# Reading an antibody interface on the ParE toxin

The surface covered by this antibody Fv centred on an exposed loop of the target, flanked by a helix, a short stretch of strand and the N-terminus. It offered a mixture of hydrophobic side chains, charged groups and accessible backbone. The target was the ParE toxin of the parDE type II toxin-antitoxin system from Maricaulis.

Target sequence: MFQLVLTRPALDDLDHIARYIYTETGSIAAAQGFLEKLLARSRSMAASPFELGRPREELGPGIRSSVVGNYLIMTRYQGDVLLVLRYVEGHRALAHLLDEPPDP

Starting design: VH: EVQLLESGGGLEQPGGSLRLSCVVSGFTFSNYAMNWVRQAPGKGLEWVAIITPTRSKIYHADSVKGRFTISRDDSKNTLFLQMNNLRAEDTAVYYCTTQMNLDDYPTLAFWGQGTLVTVSS VL: DIVMTQSPLSLPVSPGEPASISCRSTQSLLFYDINLLDWYLQKPGQSPQLLIYLASNRYSGVPDRFSGSGSGTYFTLKISRVEAEDFGVYYCVQLLQAPLTFGQGTKLEIK

Co-folded model of the target and the binder:
Amino acid sequence: MFQLVLTRPALDDLDHIARYIYTETGSIAAAQGFLEKLLARSRSMAASPFELGRPREELGPGIRSSVVGNYLIMTRYQGDVLLVLRYVEGHRALAHLLDEPPDP
Amino acid sequence: EVQLLESGGGLEQPGGSLRLSCVVSGFTFSNYAMNWVRQAPGKGLEWVAIITPTRSKIYHADSVKGRFTISRDDSKNTLFLQMNNLRAEDTAVYYCTTQMNLDDYPTLAFWGQGTLVTVSS
Amino acid sequence: DIVMTQSPLSLPVSPGEPASISCRSTQSLLFYDINLLDWYLQKPGQSPQLLIYLASNRYSGVPDRFSGSGSGTYFTLKISRVEAEDFGVYYCVQLLQAPLTFGQGTKLEIK
């Protein structure tokens, strides 16, 4: 089991995604439903005894990505913590997304 | 080409010690969890231990806890199993195996040829 | 610990005939919507080799006569037409949690 921790950029990503889906669909339920998919996957990853996701060593040590729909969950495993760095739309260039560390 | 090469097996007496090594090539070793799995003569497969890429999790089977220690040296692409206080029931072929994440989920994709450990008085 | 039970333990078949092997777990292997169950073949004198991952996906290079199915606690490996190179011992394994646990093995042997 890992402790799940979301960074501030990851929390901001969730807010952005929710607003985007609401703008596109007019539905709060659709927006909340997809956020729950991302959060449920994140909680499930933390409950696994294993490090899940595709390695992304080009972005830094211990960085991995996991696919949910058209989005990626970008993570770092660090001790007993699973840190969610970002929630990003797939196919974006990843090289620049993690250039700035999360602010407290 | 992926290669996993176990070594360090042999004949030992009960109470003795052995250290197994597994040298890996053909992929970035530090990205993947590594396991030891053993097979007693004429028997099925039994998981022994796992060490994760960041060493965040190390697990040992109850049958070997306190006696065996899995470790890794990423600079040498080598997995180890230190086996202390050996017992006759530890007699087996020991395989190292790489836990790959296919479609983001773990699987034991690559296996070495195995090294035989025999414990007898 | 999750106990994995294979059936049958021995399966004599003639080349060209179909084969079916089952694997049952004492608890669900669903991780969200994915089944964390693999199938392996160990040919005589060789190391185990991966055939099927995540219950139903054929690993690279595995012939399409092999198929996996099932969900939750019950899984099946099928061979539509057994070939000479298919004989050996088949294992299922769960990768949901440590300890990783294997079924007892099913020996596919010439009838």
């Amino acid at each position: 089991m890992f402790q799940l921790v979301l960074t501030r950029p990851a929390l901001d990503d969730l807010d952005h995604i929710a607003r985007y889906i609401y703008t596109e669909t007019g539905s709060i339920a659709a927006a909340q439903g997809f956020l729950e998919k991302l959060l449920a996957r994140s909680r499930s990853m933390a409950a696994s005894p294993f490090e899940l996701g595709r390695p992304r060593e080009e972005l830094g040590p211990g960085i991995r990505s996991s696919v949910v729909g058209n989005y990626l969950i970008m993570t770092r495993y660090q001790g007993d913590v699973l840190l969610v760095l970002r929630y990003v739309e797939g196919h974006r260039a990843l090289a620049h997304l993690l250039d700035e560390p999360p602010d407290p | 080409e992926v290669q996993l090469l176990e070594s360090g097996g042999g004949l030992e007496q009960p109470g003795g010690s052995l250290r197994l090594s597994c040298v890996v090539s053909g992929f970035t070793f530090s990205n993947y969890a590594m396991n030891w799995v053993r097979q007693a003569p004429g028997k099925g497969l039994e998981w022994v231990a796992i060490i994760t890429p960041t060493r965040s999790k190390i697990y040992h089977a109850d049958s070997v806890k306190g006696r065996f220690t899995i470790s890794r040296d990423d600079s040498k692409n080598t997995l180890f199993l230190q086996m202390n206080n050996l017992r006759a029931e530890d007699t087996a072929v020991y395989y190292c195996t790489t836990q790959m994440n296919l479609d983001d989920y773990p699987t034991l994709a690559f296996w070495g040829q195995g090294t035989l450990v025999t414990v007898s008085s | 610990d999750i106990v994995m039970t294979q059936s049958p333990l021995s399966l004599p078949v003639s080349p060209g005939e179909p084969a079916s092997i089952s694997c049952r777990s004492t608890q669900s292997l669903l991780f969200y919507d994915i089944n964390l169950l693999d199938w392996y073949l160990q040919k005589p004198g060789q190391s185990p080799q991966l055939l099927i991952y995540l219950a139903s996906n054929r690993y690279s290079g595995v012939p399409d006569r092999f198929s996996g199915s099932g969900s939750g606690t019950y899984f099946t490996l099928k061979i539509s037409r057994v070939e000479a190179e298919d004989f050996g011992v088949y294992y299922c394994v769960q990768l949901l949690q440590a300890p990783l646990t294997f079924g007892q093995g099913t020996k596919l042997e010439i009838k």

All structures and outcomes here were computed, not measured, and real binding may differ from what the predictions suggest.

Binder residues are marked VH or VL, and unmarked residues belong to the target. Numbering runs sequentially along each chain, without a standard antibody scheme. The target's central loop ran from Ser48 to Pro55, with CDR-H2 gathered around Glu51 and CDR-H3 lying along Leu52 and Gly53. Each variant was made from, and compared with, the working design, meaning the best one up to that point.

## 1. VH Asn101His

VH Asn101, in CDR-H3, hydrogen-bonded to the backbone of target Glu51 and Gly53 and rested against Gly53. Histidine here was predicted to be harmful. It kept those bonds and also reached Leu52, but VH Asp104 lost its packing against Gly53, and VH Ser56 drew away from Gly79. The larger ring may have displaced its neighbours.

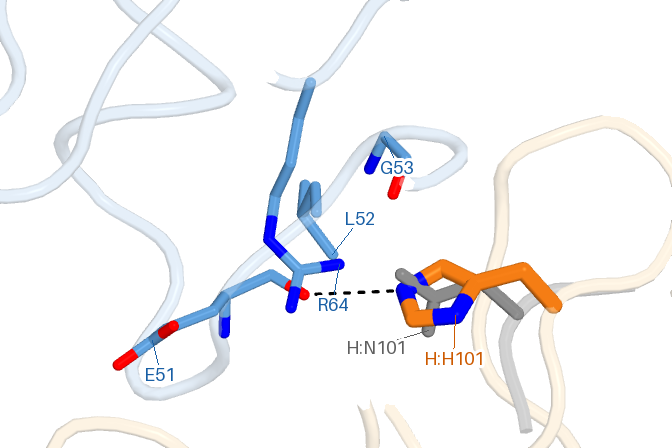
VH Asn101His near Glu51, Leu52, Gly53 and Arg64, with the old side chain gray, the new one orange and target residues blue. In every panel, a dashed line is a polar contact in that particular model; the text counts only contacts that most of the models share.

## 2. VH Arg55Gly

VH Arg55 lay in CDR-H2 but had no lasting contact with the target. With glycine in its place, predicted binding was essentially unchanged, and the arginine stayed. Glycine made no steady contact either, suggesting that this side chain contributed little despite sitting among contact residues.

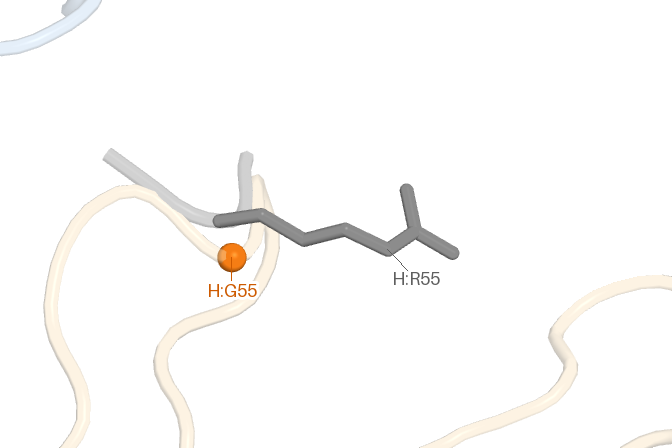
VH Arg55Gly, with no target residue near enough to be drawn.

## 3. VH Asn31Ser

In CDR-H1, VH Asn31 lay against target Pro55 and Glu57, while its backbone hydrogen-bonded to Arg64. Serine was predicted to be harmless, though it offered no clear gain and was not kept. It preserved the Pro55 and Arg64 contacts and exchanged packing on Glu57 for a hydrogen bond, apparently an even trade.

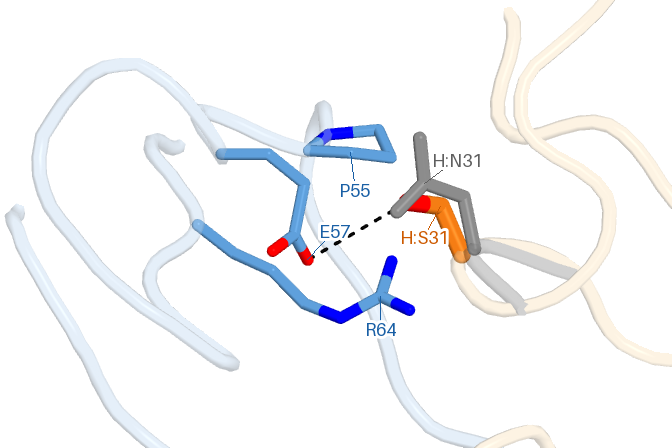
VH Asn31Ser beside target Pro55, Glu57 and Arg64.

## 4. VH Asp104Lys

VH Asp104 of CDR-H3 formed a main-chain hydrogen bond with target Gly53, sat against Gly53 and Ser66, and bonded to the backbone of Val67. Lysine sharply reduced predicted binding. The variant could not be placed reliably on the target, so its contacts were unknown. A short carboxylate can accept a hydrogen bond from a backbone NH, a role that a long, positive side chain probably could not fill.

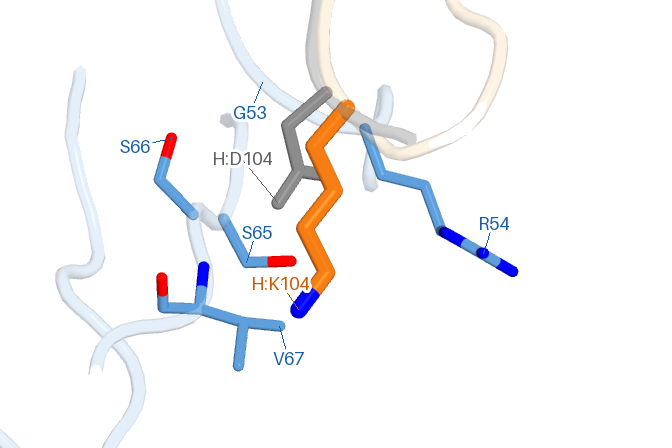
VH Asp104Lys, overlaid on the earlier design's pose, near target Gly53, Ser66 and Val67.

## 5. VH Asn101Asp

This mutation put a carboxylate in place of the VH Asn101 amide, which bonded to the target backbone at Glu51 and Gly53. Predicted binding was reduced, and no dependable pose emerged. Aspartate matches asparagine in size but cannot donate a side-chain hydrogen bond to a carbonyl. Together with the histidine result, this suggested a need for a compact donor.

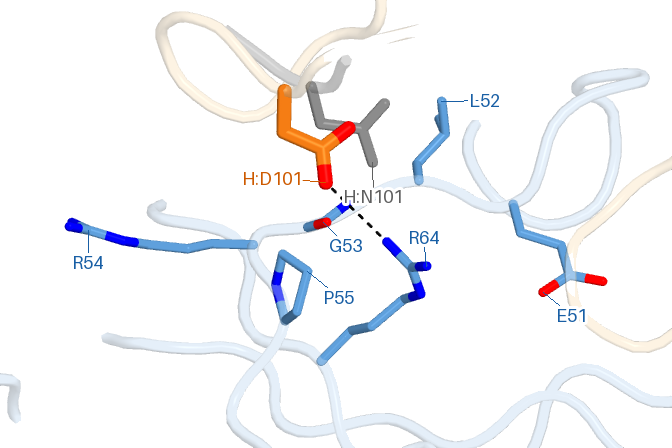
VH Asn101Asp beside the target stretch from Glu51 to Pro55, and Arg64.

## 6. VH Thr52Arg

VH Thr52, in CDR-H2, both touched and hydrogen-bonded to target Glu51. Arginine was predicted to be very harmful, leaving the binding arrangement uncertain. Although it could in principle pair with glutamate, it was probably too long for a place where a small hydroxyl already reached its partner.

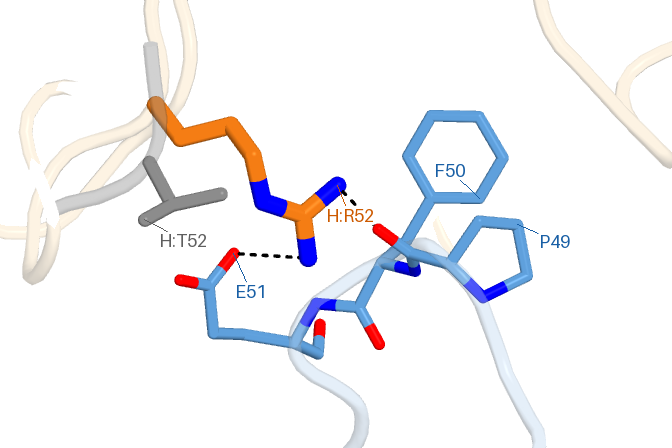
VH Thr52Arg near target Pro49, Phe50 and Glu51.

## 7. VH Asn31Asp

Here VH Asn31, the neighbour of target Pro55, Glu57 and Arg64, acquired a negative charge. The mutation lowered predicted binding and yielded no trustworthy pose. Since neutral serine had been tolerated, repulsion from Glu57 was a plausible cause, even with Arg64 close by.

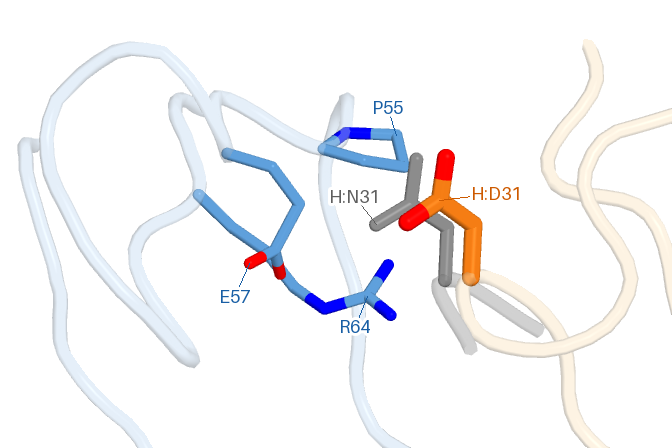
VH Asn31Asp with target Pro55, Glu57 and Arg64.

## 8. VH Pro53Arg

The ring of VH Pro53, in CDR-H2, rested on target Glu51. Predicted binding fell steeply with arginine, and the complex had no well-defined arrangement. The long side chain may have crowded this turn or brought positive charge too near target Arg64.

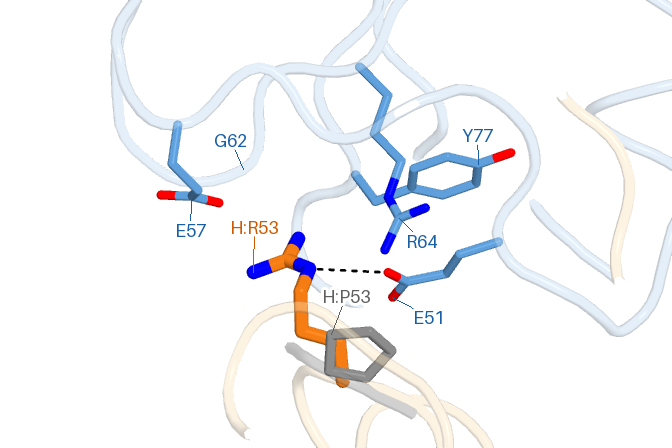
VH Pro53Arg among target Glu51, Glu57, Arg64 and Tyr77.

## 9. VH Tyr59Glu

VH Tyr59 of CDR-H2 lay against target Pro49. Replacing it with glutamate was predicted to be strongly harmful, and the variant's position on the target was unresolved. Aromatic rings stack well on proline, so the likely cost was exchanging that broad face for a charged group that prefers water.

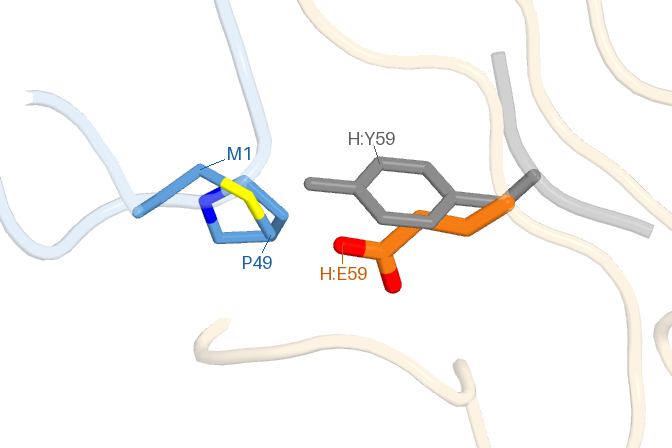
VH Tyr59Glu near target Met1 and Pro49.

## 10. VL Leu100Ile

VL Leu100, in CDR-L3, made hydrophobic contact with target Phe50. Isoleucine left predicted binding about unchanged, so leucine was retained. The new residue also touched Phe50, suggesting that either branching pattern suited an aliphatic side chain of this size.

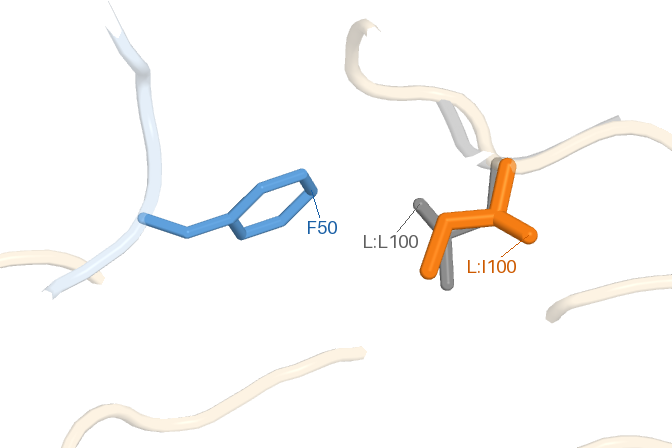
VL Leu100Ile next to target Phe50.

## 11. VH Pro53Ala

VH Pro53, which leaned on target Glu51, was this time replaced by alanine. Predicted binding was improved, and the variant became the working design. The backbone of VH Ala53 now hydrogen-bonded to Glu51. Proline has no backbone NH, so the mutation probably helped by supplying a donor. Arginine had offered that NH too, but with bulk and charge that presumably outweighed it.

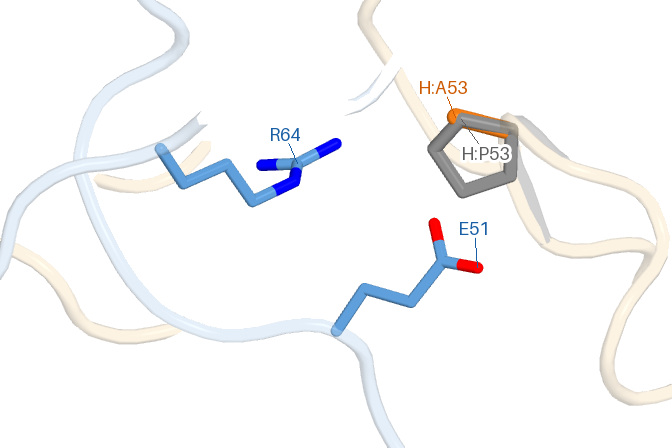
VH Pro53Ala beside target Glu51 and Arg64.

## 12. VH Asn101His

In the working design carrying VH Ala53, VH Asn101 still bonded to the backbone of target Glu51 and Gly53. Substituting histidine again reduced predicted binding. The ring preserved those bonds, touched Leu52 and Gly53, and added a hydrogen bond to Arg64, yet VH Asp104 once more lost its packing on Gly53. The added contacts apparently did not repay the disturbance to CDR-H3.

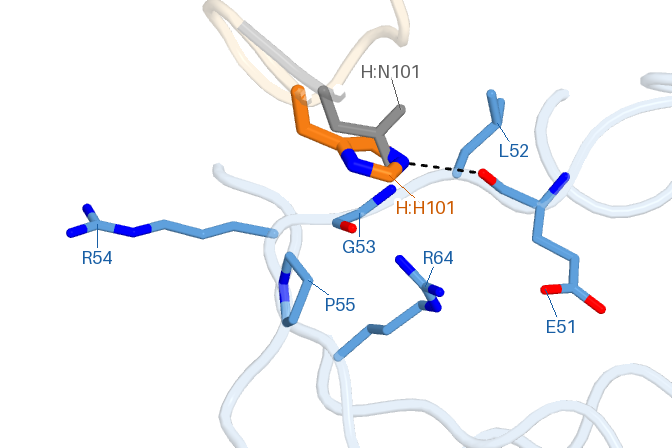
VH Asn101His with target Glu51, Leu52, Gly53 and Arg64.

## 13. VH Ser56Lys

VH Ser56, in CDR-H2, hydrogen-bonded to target Glu51 and touched Phe2 and Gly79. Lysine was predicted to be very harmful. It stayed against Gly79 and formed a salt bridge with Asp80, but gave up Glu51 and Phe2. The new ion pair was probably poor compensation, especially as VH Lys57 had paired with Asp80 from the start.

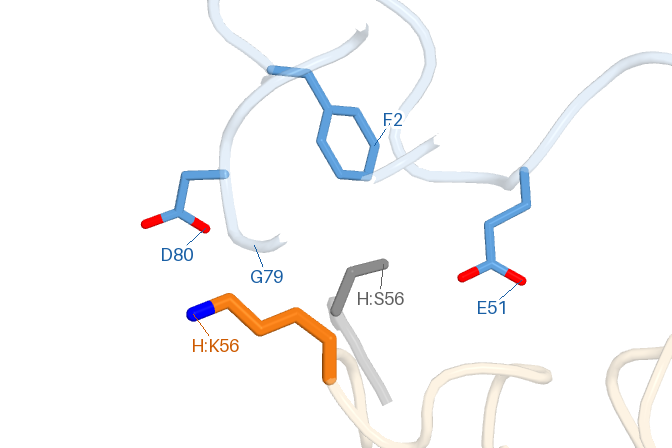
VH Ser56Lys among target Phe2, Glu51, Gly79 and Asp80.

## 14. VH Tyr105Phe

VH Tyr105 of CDR-H3 hydrogen-bonded to Arg41 on the target helix. Removing its hydroxyl was predicted to be helpful, and VH Phe105 joined VH Ala53 in the working design. The ring only grazed Arg41 in this variant, so the contacts did not explain the gain. Possibly the hydroxyl had cost more to take out of water than its bond returned.

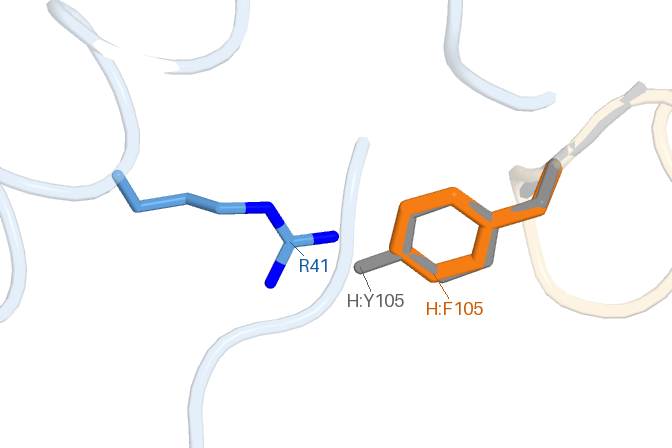
VH Tyr105Phe beside target Arg41.

## 15. VH Asn101His

With VH Ala53 and VH Phe105 in place, histidine replaced VH Asn101, still bonded to the target backbone at Glu51 and Gly53. Predicted binding was reduced here as well. Histidine kept those bonds and reached Leu52, Gly53 and Arg64. Contact with Glu57 passed from VH Thr28 to VH Asn31, while VH Ser56 lost Gly79 and VH Asp104 lost its packing on Gly53. That last loss recurred in every background, pointing to a local shortage of room.

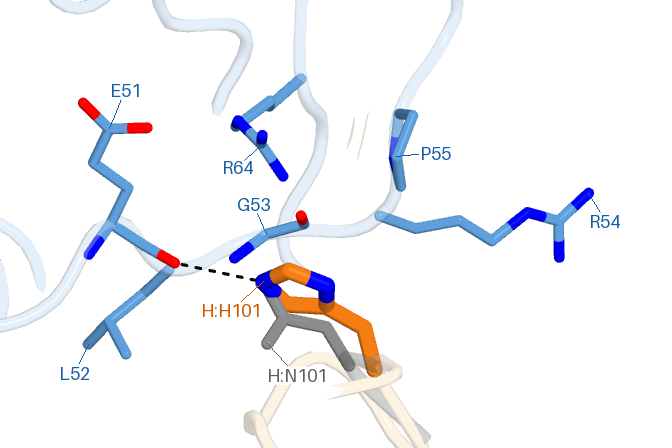
VH Asn101His near target Glu51 through Pro55, and Arg64.

## 16. VL Leu100Phe

VL Leu100, which sat against target Phe50, was enlarged to phenylalanine. The result was a large reduction in predicted binding. The ring still met Phe50, but VL Tyr32 lost contact with Ala40 on the helix. Given that isoleucine had been tolerated, the bulkier ring may have shifted how the light chain sat on the target.

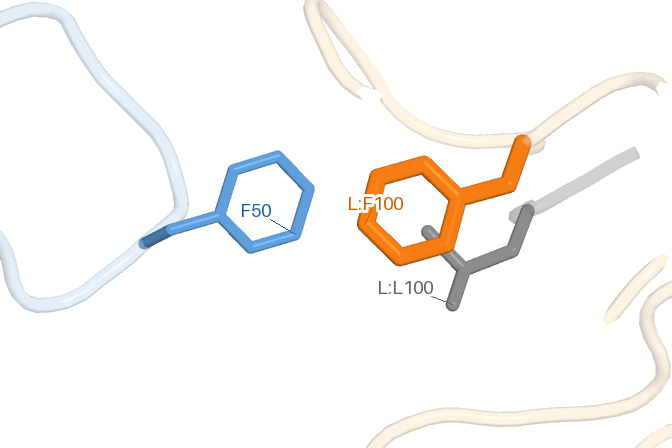
VL Leu100Phe next to target Phe50.

## 17. VL Phe31Glu

VL Phe31, in CDR-L1, covered target Ser44, Met45 and Leu52, where the helix met the loop. Glutamate was predicted to be harmful. It hydrogen-bonded to Ser44 but abandoned the hydrophobic contacts. Elsewhere, VH Phe105 settled against Arg41, VH Pro106 against Phe50 and VL Tyr32 against Ser44, while VH Thr54 lost its packing on Glu51. These adjustments seemingly could not replace an aromatic ring over a largely nonpolar patch.

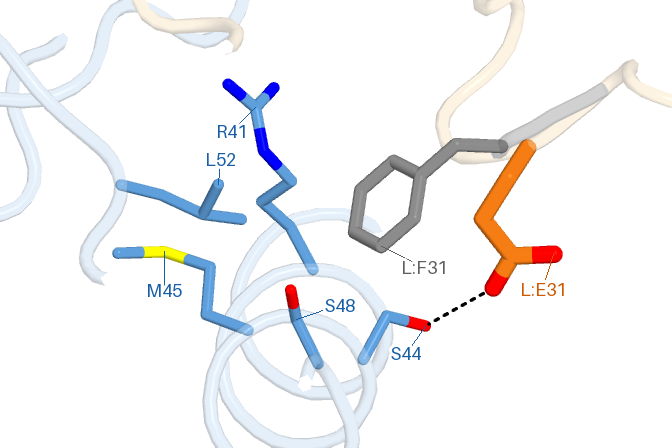
VL Phe31Glu among target Arg41, Ser44, Met45, Ser48 and Leu52.

## 18. VL Ala98Pro

VL Ala98, in CDR-L3, only brushed target Pro49 and Phe50. Proline improved predicted binding and was carried forward. Its ring fitted against both residues, and VH Pro106 gained contact with Phe50 and VL Phe31 with Ser48, although VH Ser56 lost Gly79. Proline probably filled spare space and may also have stiffened the CDR.

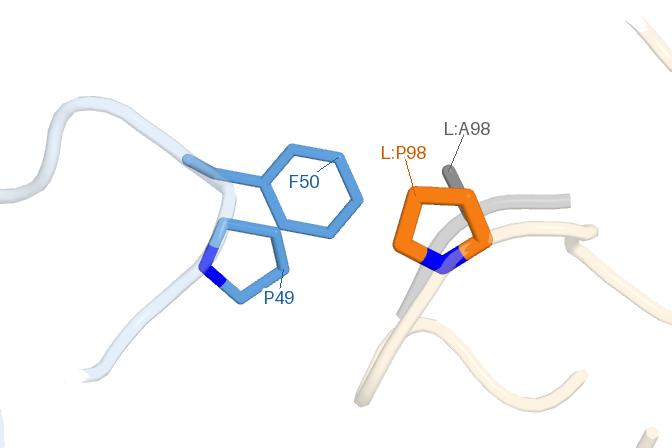
VL Ala98Pro beside target Pro49 and Phe50.

## The resulting design

The best design combined VH Pro53Ala, VH Tyr105Phe and VL Ala98Pro. Its predicted binding was greatly improved over the start, and its interface was modelled with confidence, with VH Phe105 now resting on Arg41.

Final design: VH: EVQLLESGGGLEQPGGSLRLSCVVSGFTFSNYAMNWVRQAPGKGLEWVAIITATRSKIYHADSVKGRFTISRDDSKNTLFLQMNNLRAEDTAVYYCTTQMNLDDFPTLAFWGQGTLVTVSS VL: DIVMTQSPLSLPVSPGEPASISCRSTQSLLFYDINLLDWYLQKPGQSPQLLIYLASNRYSGVPDRFSGSGSGTYFTLKISRVEAEDFGVYYCVQLLQPPLTFGQGTKLEIK

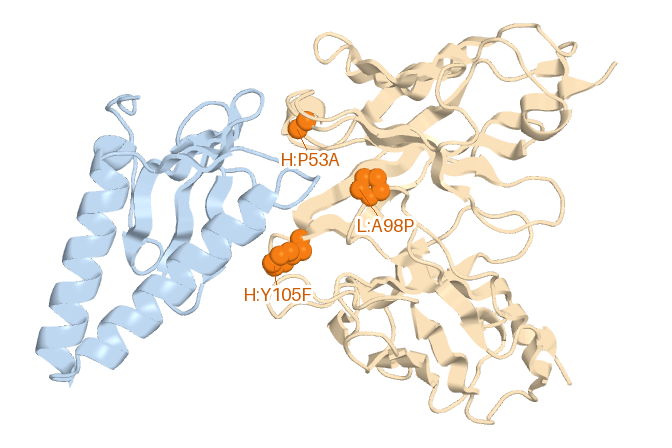
The final complex, with the target pale blue, the binder pale orange and side chains that differ from the start as orange spheres.

## What the predictions favored for this target

Around target Glu51, the predictions favored small hydrogen-bond donors: the hydroxyls of VH Thr52, VH Thr54 and VH Ser56, and the backbone NH of VH Ala53. The exposed target backbone was best served by a compact amide at VH 101 and the short carboxylate of VH Asp104. Near Glu57, VH 31 accepted a small, neutral polar residue.

The nonpolar surface called for well-fitted hydrophobic partners. These were VH Tyr59 on Pro49, VL Pro98 on Pro49 and Phe50, leucine or isoleucine at VL 100 on Phe50, and VL Phe31 by Leu52. Beside Arg41, phenylalanine at VH 105 was preferred to tyrosine.

The predictions argued against long basic side chains at VH 52, 53, 56 and 104, and acidic ones at VH 31, 59 and 101 or VL 31. Extra bulk at VH 101 or VL 100 was also best avoided. A new hydrogen bond or salt bridge was no assurance of better predicted binding when it came at the expense of existing contacts.